# An antibody Fv against a carrier domain-containing protein from Opitutae

Target sequence, possibly one domain of the protein: MPSKQEIETLVLETVSLLAKDFEIPTLETPNSDSLLFGPEAPLDSMALVNLIADLEDATLEAFGASITLADEKAMSARTSPFKDVQSITAAIAERL

Starting Fv: VH: QVQLVQSGAEVKKPGSSVKVSCKASGGTLSIKEDSWVRQAPGQGLEYLGYIFASFDPIRYNQKFKGRVTITADKSTSTAYMELSSLRSEDTAVYYCAREEFDPRGKILGQYWGQGTMVTVSS VL: DVVMTQSPLSLPVTLGQPASISCRSSQSLDRGRHVGFLYWFQQRPGQSPRRLIYKVSNRDSGVPDRFSGSGSGTDFTLKISRVEAEDVGVYYCMQSVKIPRTFGQGTKLEIK

The site combines hydrophobic target residues, including Phe22, Phe37, Met46 and Met75, with polar Ser45 and acidic Asp21, Glu23, Asp44, Asp54 and Glu56. Antibody residues are labelled heavy-chain or light-chain and numbered sequentially along each chain.

All structures and outcomes here are computed predictions, not measurements. Each trial makes one substitution in the reference, the best design so far.

## CDR-H3 and the light-chain loops

Trial 1. Heavy-chain Arg104 lies against target Glu56 and forms a salt bridge with it. Does Arg104→His strengthen the modelled hold on the target?

Prediction: Yes, greatly. Histidine hydrogen-bonds to Glu56 and rests against both it and target Thr68. A compact polar ring may fit here better than a long charged chain. This variant becomes the reference.

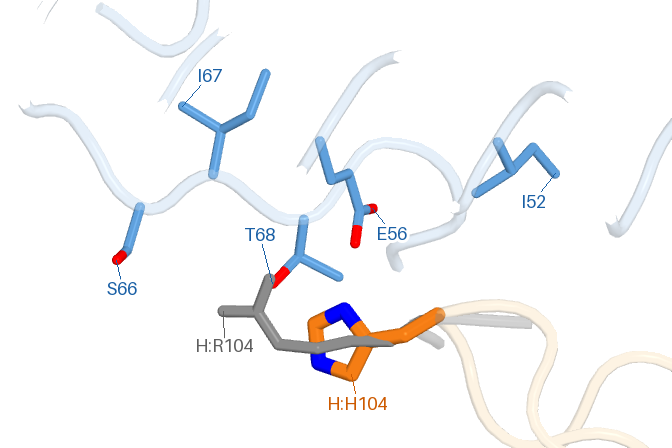
Heavy-chain Arg104→His, with the old side chain gray, the new one orange, and target residues including Glu56 and Thr68 blue. In every panel, a dashed line is a polar contact in that particular model; some don't hold up in repeat predictions, and the text doesn't count them.

Trial 2. Heavy-chain His104→Ser replaces the ring that meets target Glu56 and Thr68. Does it leave predicted affinity intact?

Prediction: No, it drops sharply. Serine only grazes target Ile52, Ala53 and Glu56, and is probably too short to fill the space. A new backbone hydrogen bond between heavy-chain Pro103 and target Ala70 does not compensate.

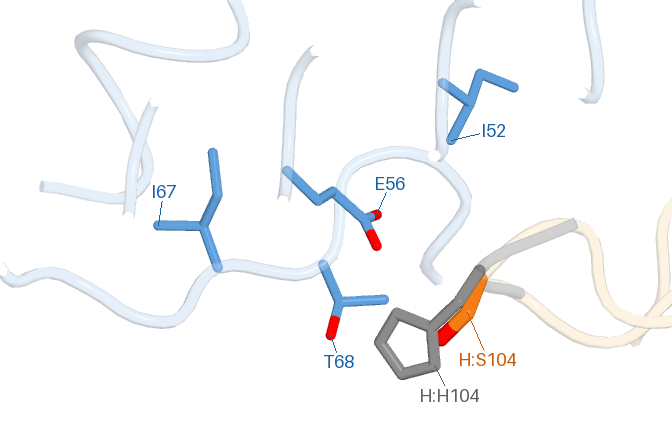
Heavy-chain His104→Ser beside target Ile52, Glu56 and Thr68.

Trial 3. Light-chain Arg31, in CDR-L1, lies along target Asp21, Phe22 and Glu23, forming a salt bridge with the last. Does Arg31→Asn improve on the reference?

Prediction: No, computed binding declines. Asparagine just brushes Asp21 and Phe22. Losing arginine's reach and charge likely outweighs the contacts gained by the heavy chain.

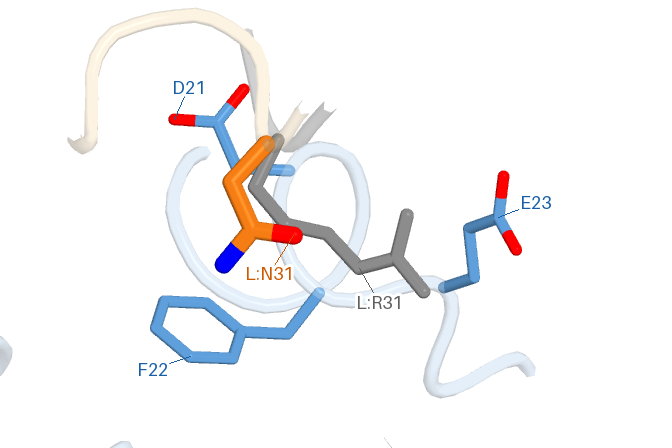
Light-chain Arg31→Asn beside target Asp21, Phe22 and Glu23.

Trial 4. Is heavy-chain His104→Asn, at the contact with target Glu56 and Thr68, likely to strengthen binding?

Prediction: No, it is expected to weaken it greatly. Asparagine keeps a hydrogen bond to Glu56 but loses the close fit against both residues, suggesting that the bond alone is not enough.

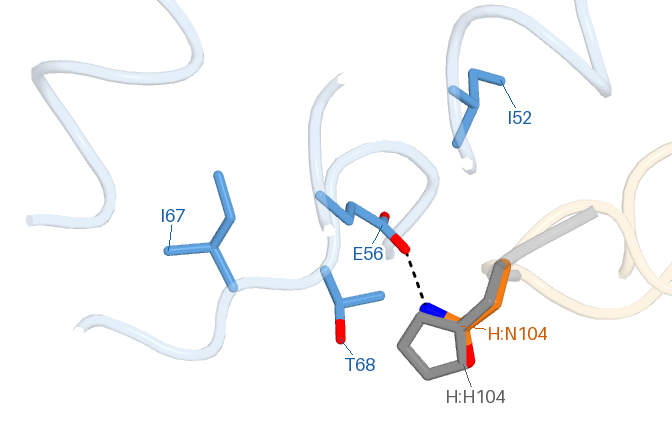
Heavy-chain His104→Asn beside target Glu56 and Thr68.

Trial 5. Light-chain Ser96, in CDR-L3, scarcely reaches target Met46. Does Ser96→Val strengthen the modelled hold?

Prediction: Yes. Valine settles against Met46, whose hydrophobic side chain probably favors methyl groups over a hydroxyl. The substitution joins the reference.

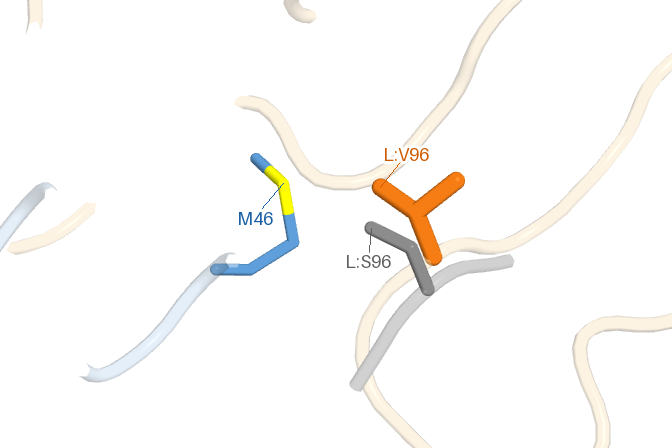
Light-chain Ser96→Val beside target Met46.

Trial 6. Light-chain Gly32, in CDR-L1, lightly touches target Asp21. Does Gly32→Pro preserve predicted affinity?

Prediction: No, it falls. Proline presses against Asp21 and light-chain Arg33 reaches target Leu17, but light-chain Arg31 loses its contact with target Phe22. Proline may restrict a loop that needs glycine's backbone freedom.

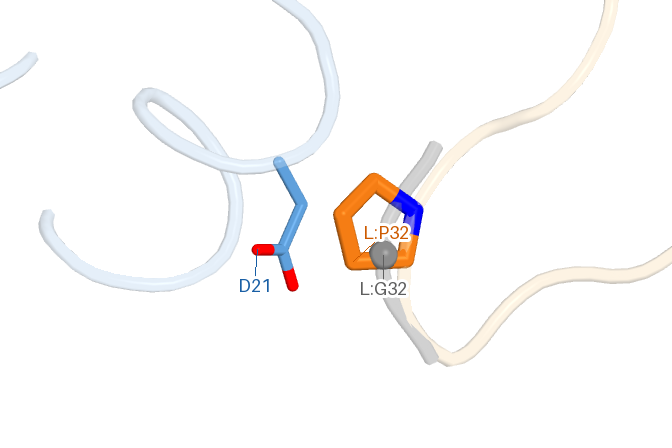
Light-chain Gly32→Pro beside target Asp21.

Trial 7. Heavy-chain Pro103 skims target Ile52, Glu56, Thr68 and Ala70. Does Pro103→Ala improve on the reference?

Prediction: No, computed binding is on a par. Alanine makes the same faint contacts, so the ring seems to add little. The reference keeps proline.

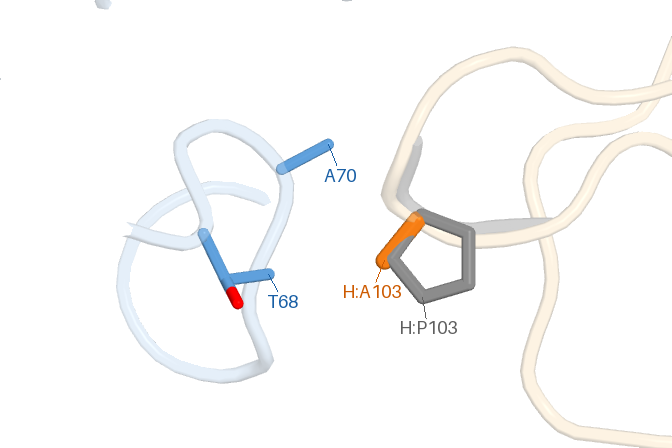
Heavy-chain Pro103→Ala beside target Thr68 and Ala70.

Trial 8. Light-chain Arg33 forms a salt bridge with target Asp54. Is Arg33→Ile likely to strengthen binding?

Prediction: No, it is probably neutral and is not kept. The salt bridge gives way to a backbone hydrogen bond with target Asp21, which may offset the loss.

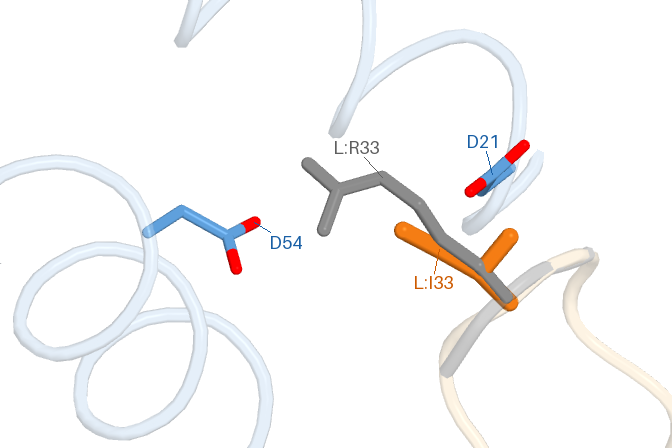
Light-chain Arg33→Ile beside target Asp21 and Asp54.

## CDR-H2 and CDR-H1

Trial 9. Heavy-chain Phe55, in CDR-H2, nestles among target Phe37, Met75, Ser80 and Phe82. Does Phe55→Tyr strengthen the modelled hold?

Prediction: No, it stays roughly level. Tyrosine hydrogen-bonds to the backbone of target Ala74 and lies against Thr79, Ser80 and Pro81, apparently an even trade of hydrophobic contact for polar bonding. Phenylalanine stays.

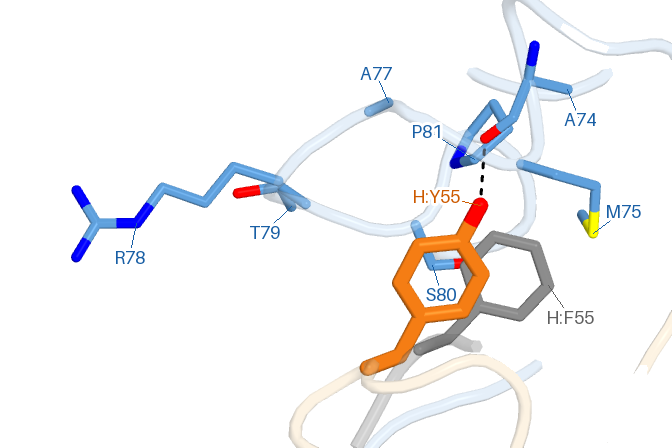
Heavy-chain Phe55→Tyr beside target Ala74, Met75, Ser80 and Pro81.

Trial 10. Heavy-chain Arg59 hydrogen-bonds to the target backbone at Gly38, Ala41 and Leu43. Does Arg59→Met leave predicted affinity intact?

Prediction: Yes. Methionine loses those bonds and leans on target Asp44. The bonds may bring little net benefit because water competes for the same groups. The reference is unchanged.

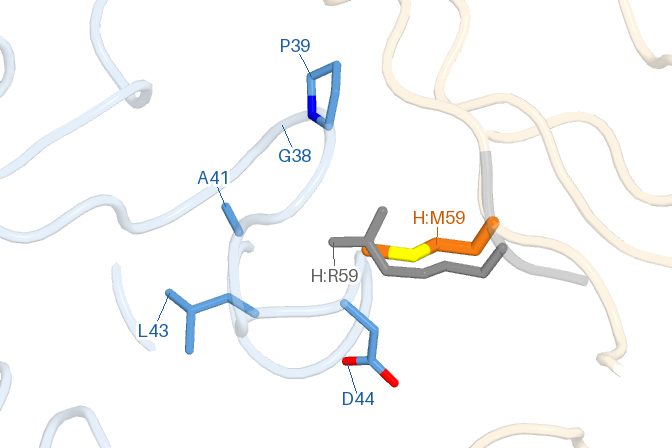
Heavy-chain Arg59→Met beside target Gly38, Ala41, Leu43 and Asp44.

Trial 11. Heavy-chain Pro57 sits against target Phe37 and Gly38. Does Pro57→Gly improve on the reference?

Prediction: Yes, computed binding improves, and glycine is carried forward. It only grazes Phe37, so the contacts do not explain the gain. A more flexible CDR-H2 may settle more comfortably.

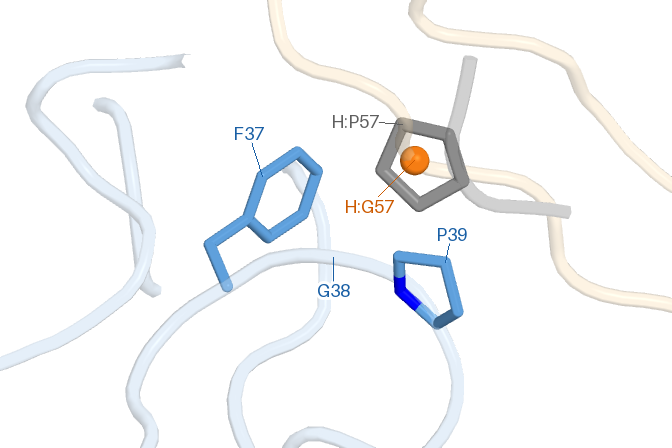
Heavy-chain Pro57→Gly beside target Phe37, Gly38 and Pro39.

Trial 12. Heavy-chain Asp34, in CDR-H1, has no consistent contact with the target. Is Asp34→Tyr likely to strengthen binding?

Prediction: No, it is probably neutral and is set aside. Tyrosine does not engage the target either. Heavy-chain Phe52 and Phe55 gain contacts with target Val49 and Ala70, respectively, while heavy-chain Arg59 loses its bond to target Gly38, with no evident net effect.

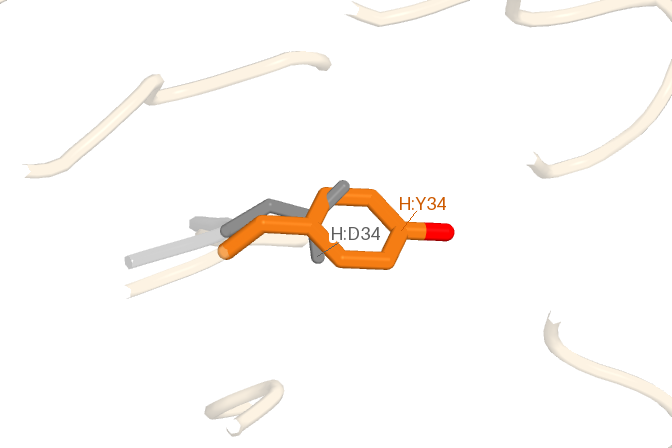
Heavy-chain Asp34→Tyr, with no target residue near enough to draw.

Trial 13. Heavy-chain Asp56, in CDR-H2, brushes target Gly38, Pro39 and Ser80. Does Asp56→Ser strengthen the modelled hold?

Prediction: No, it remains about the same. Serine makes only glancing contact with Gly38 and Pro39, and the charge seems unimportant here. Aspartate stays.

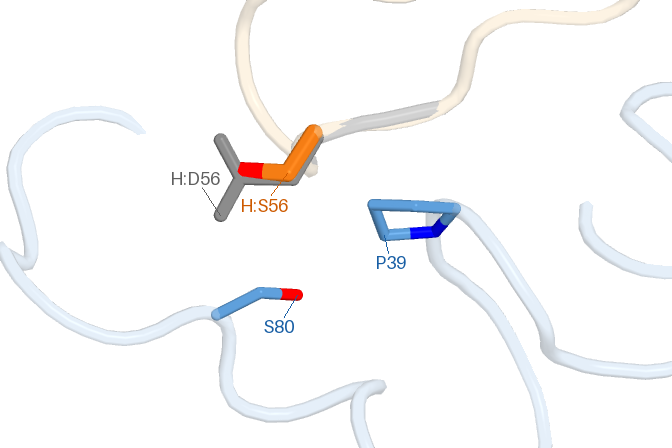
Heavy-chain Asp56→Ser beside target Pro39 and Ser80.

## Heavy-chain rings facing target Glu56 and Phe37

Trial 14. Heavy-chain His104→Tyr puts a larger ring where histidine meets target Glu56 and Thr68. Does it preserve predicted affinity?

Prediction: No, it drops. Tyrosine still lies against Glu56 but lacks the hydrogen bond and the Thr68 contact, although heavy-chain Pro103 now meets Thr68. The larger ring probably cannot place its polar group as histidine does.

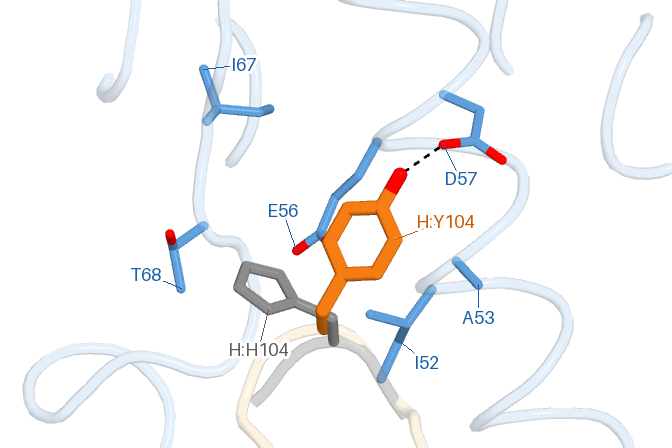
Heavy-chain His104→Tyr beside target Ile52, Glu56 and Thr68.

Trial 15. Heavy-chain Phe52, in CDR-H2, contacts target Phe37, Ser45 and Leu48. Does Phe52→Met improve on the reference?

Prediction: Yes, computed binding improves, and methionine is kept. It retains the Phe37 and Ser45 contacts but loses Leu48. Heavy-chain Ile31 now meets target Val49, while heavy-chain Arg59 rests on target Asp44 and exchanges its bond to the Gly38 backbone for one to Pro42. A flexible hydrophobic side chain may let its neighbors fit better.

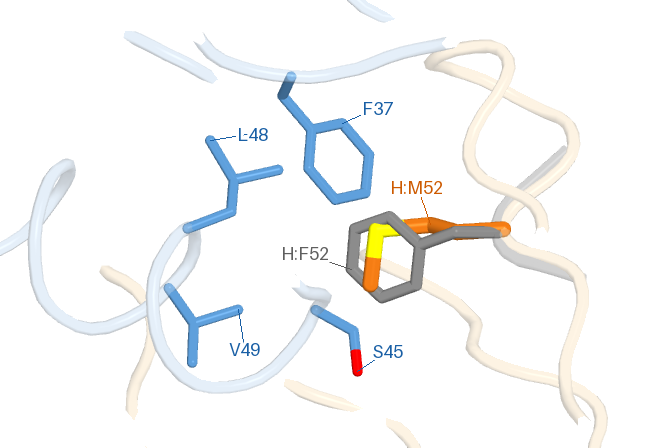
Heavy-chain Phe52→Met beside target Phe37, Ser45, Leu48 and Val49.

## The whole interface

The best design combines heavy-chain Phe52→Met, Pro57→Gly and Arg104→His with light-chain Ser96→Val. It is predicted to bind far better than the start, and its interface is modelled with confidence.

Final Fv: VH: QVQLVQSGAEVKKPGSSVKVSCKASGGTLSIKEDSWVRQAPGQGLEYLGYIMASFDGIRYNQKFKGRVTITADKSTSTAYMELSSLRSEDTAVYYCAREEFDPHGKILGQYWGQGTMVTVSS VL: DVVMTQSPLSLPVTLGQPASISCRSSQSLDRGRHVGFLYWFQQRPGQSPRRLIYKVSNRDSGVPDRFSGSGSGTDFTLKISRVEAEDVGVYYCMQVVKIPRTFGQGTKLEIK

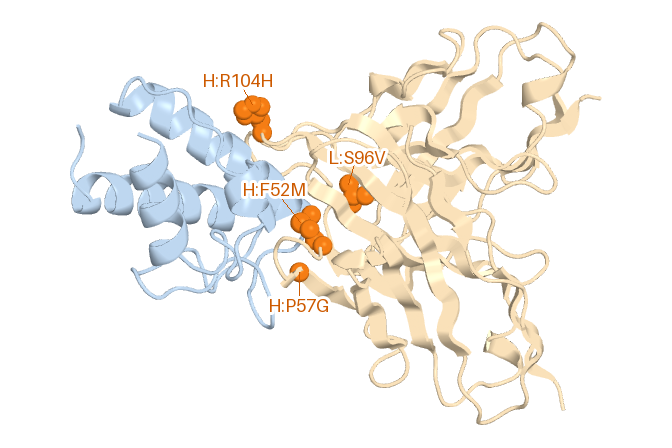
The final complex, with the target pale blue, the binder pale orange and the substituted side chains as orange spheres.

What does this target want from a binder?

The predictions most strongly favor histidine at heavy-chain 104, the only residue tried there that both bonds to target Glu56 and fits against Thr68. They also favor a small hydrophobic side chain at light-chain 96 against target Met46 and, near target Phe37, a flexible hydrophobic one at heavy-chain 52 with glycine at 57. Light-chain 31 appears to need arginine's length and charge to reach target Glu23.

In the final model, heavy-chain Phe101 and light-chain Phe37 also flank target Met46. Heavy-chain Glu33 and Tyr50 and light-chain Arg101 hydrogen-bond to target Ser45, and light-chain His34 bonds to target Asp21 and Asp54. These antibody positions are untested. Heavy-chain 34, 55, 56, 59 and 103 and light-chain 33 each tolerate the one alternative tried.

The predictions argue against arginine, serine, asparagine or tyrosine at heavy-chain 104, asparagine at light-chain 31 and proline at light-chain 32. Across the target's acidic residues, they suggest choosing a side chain for its fit as well as its charge.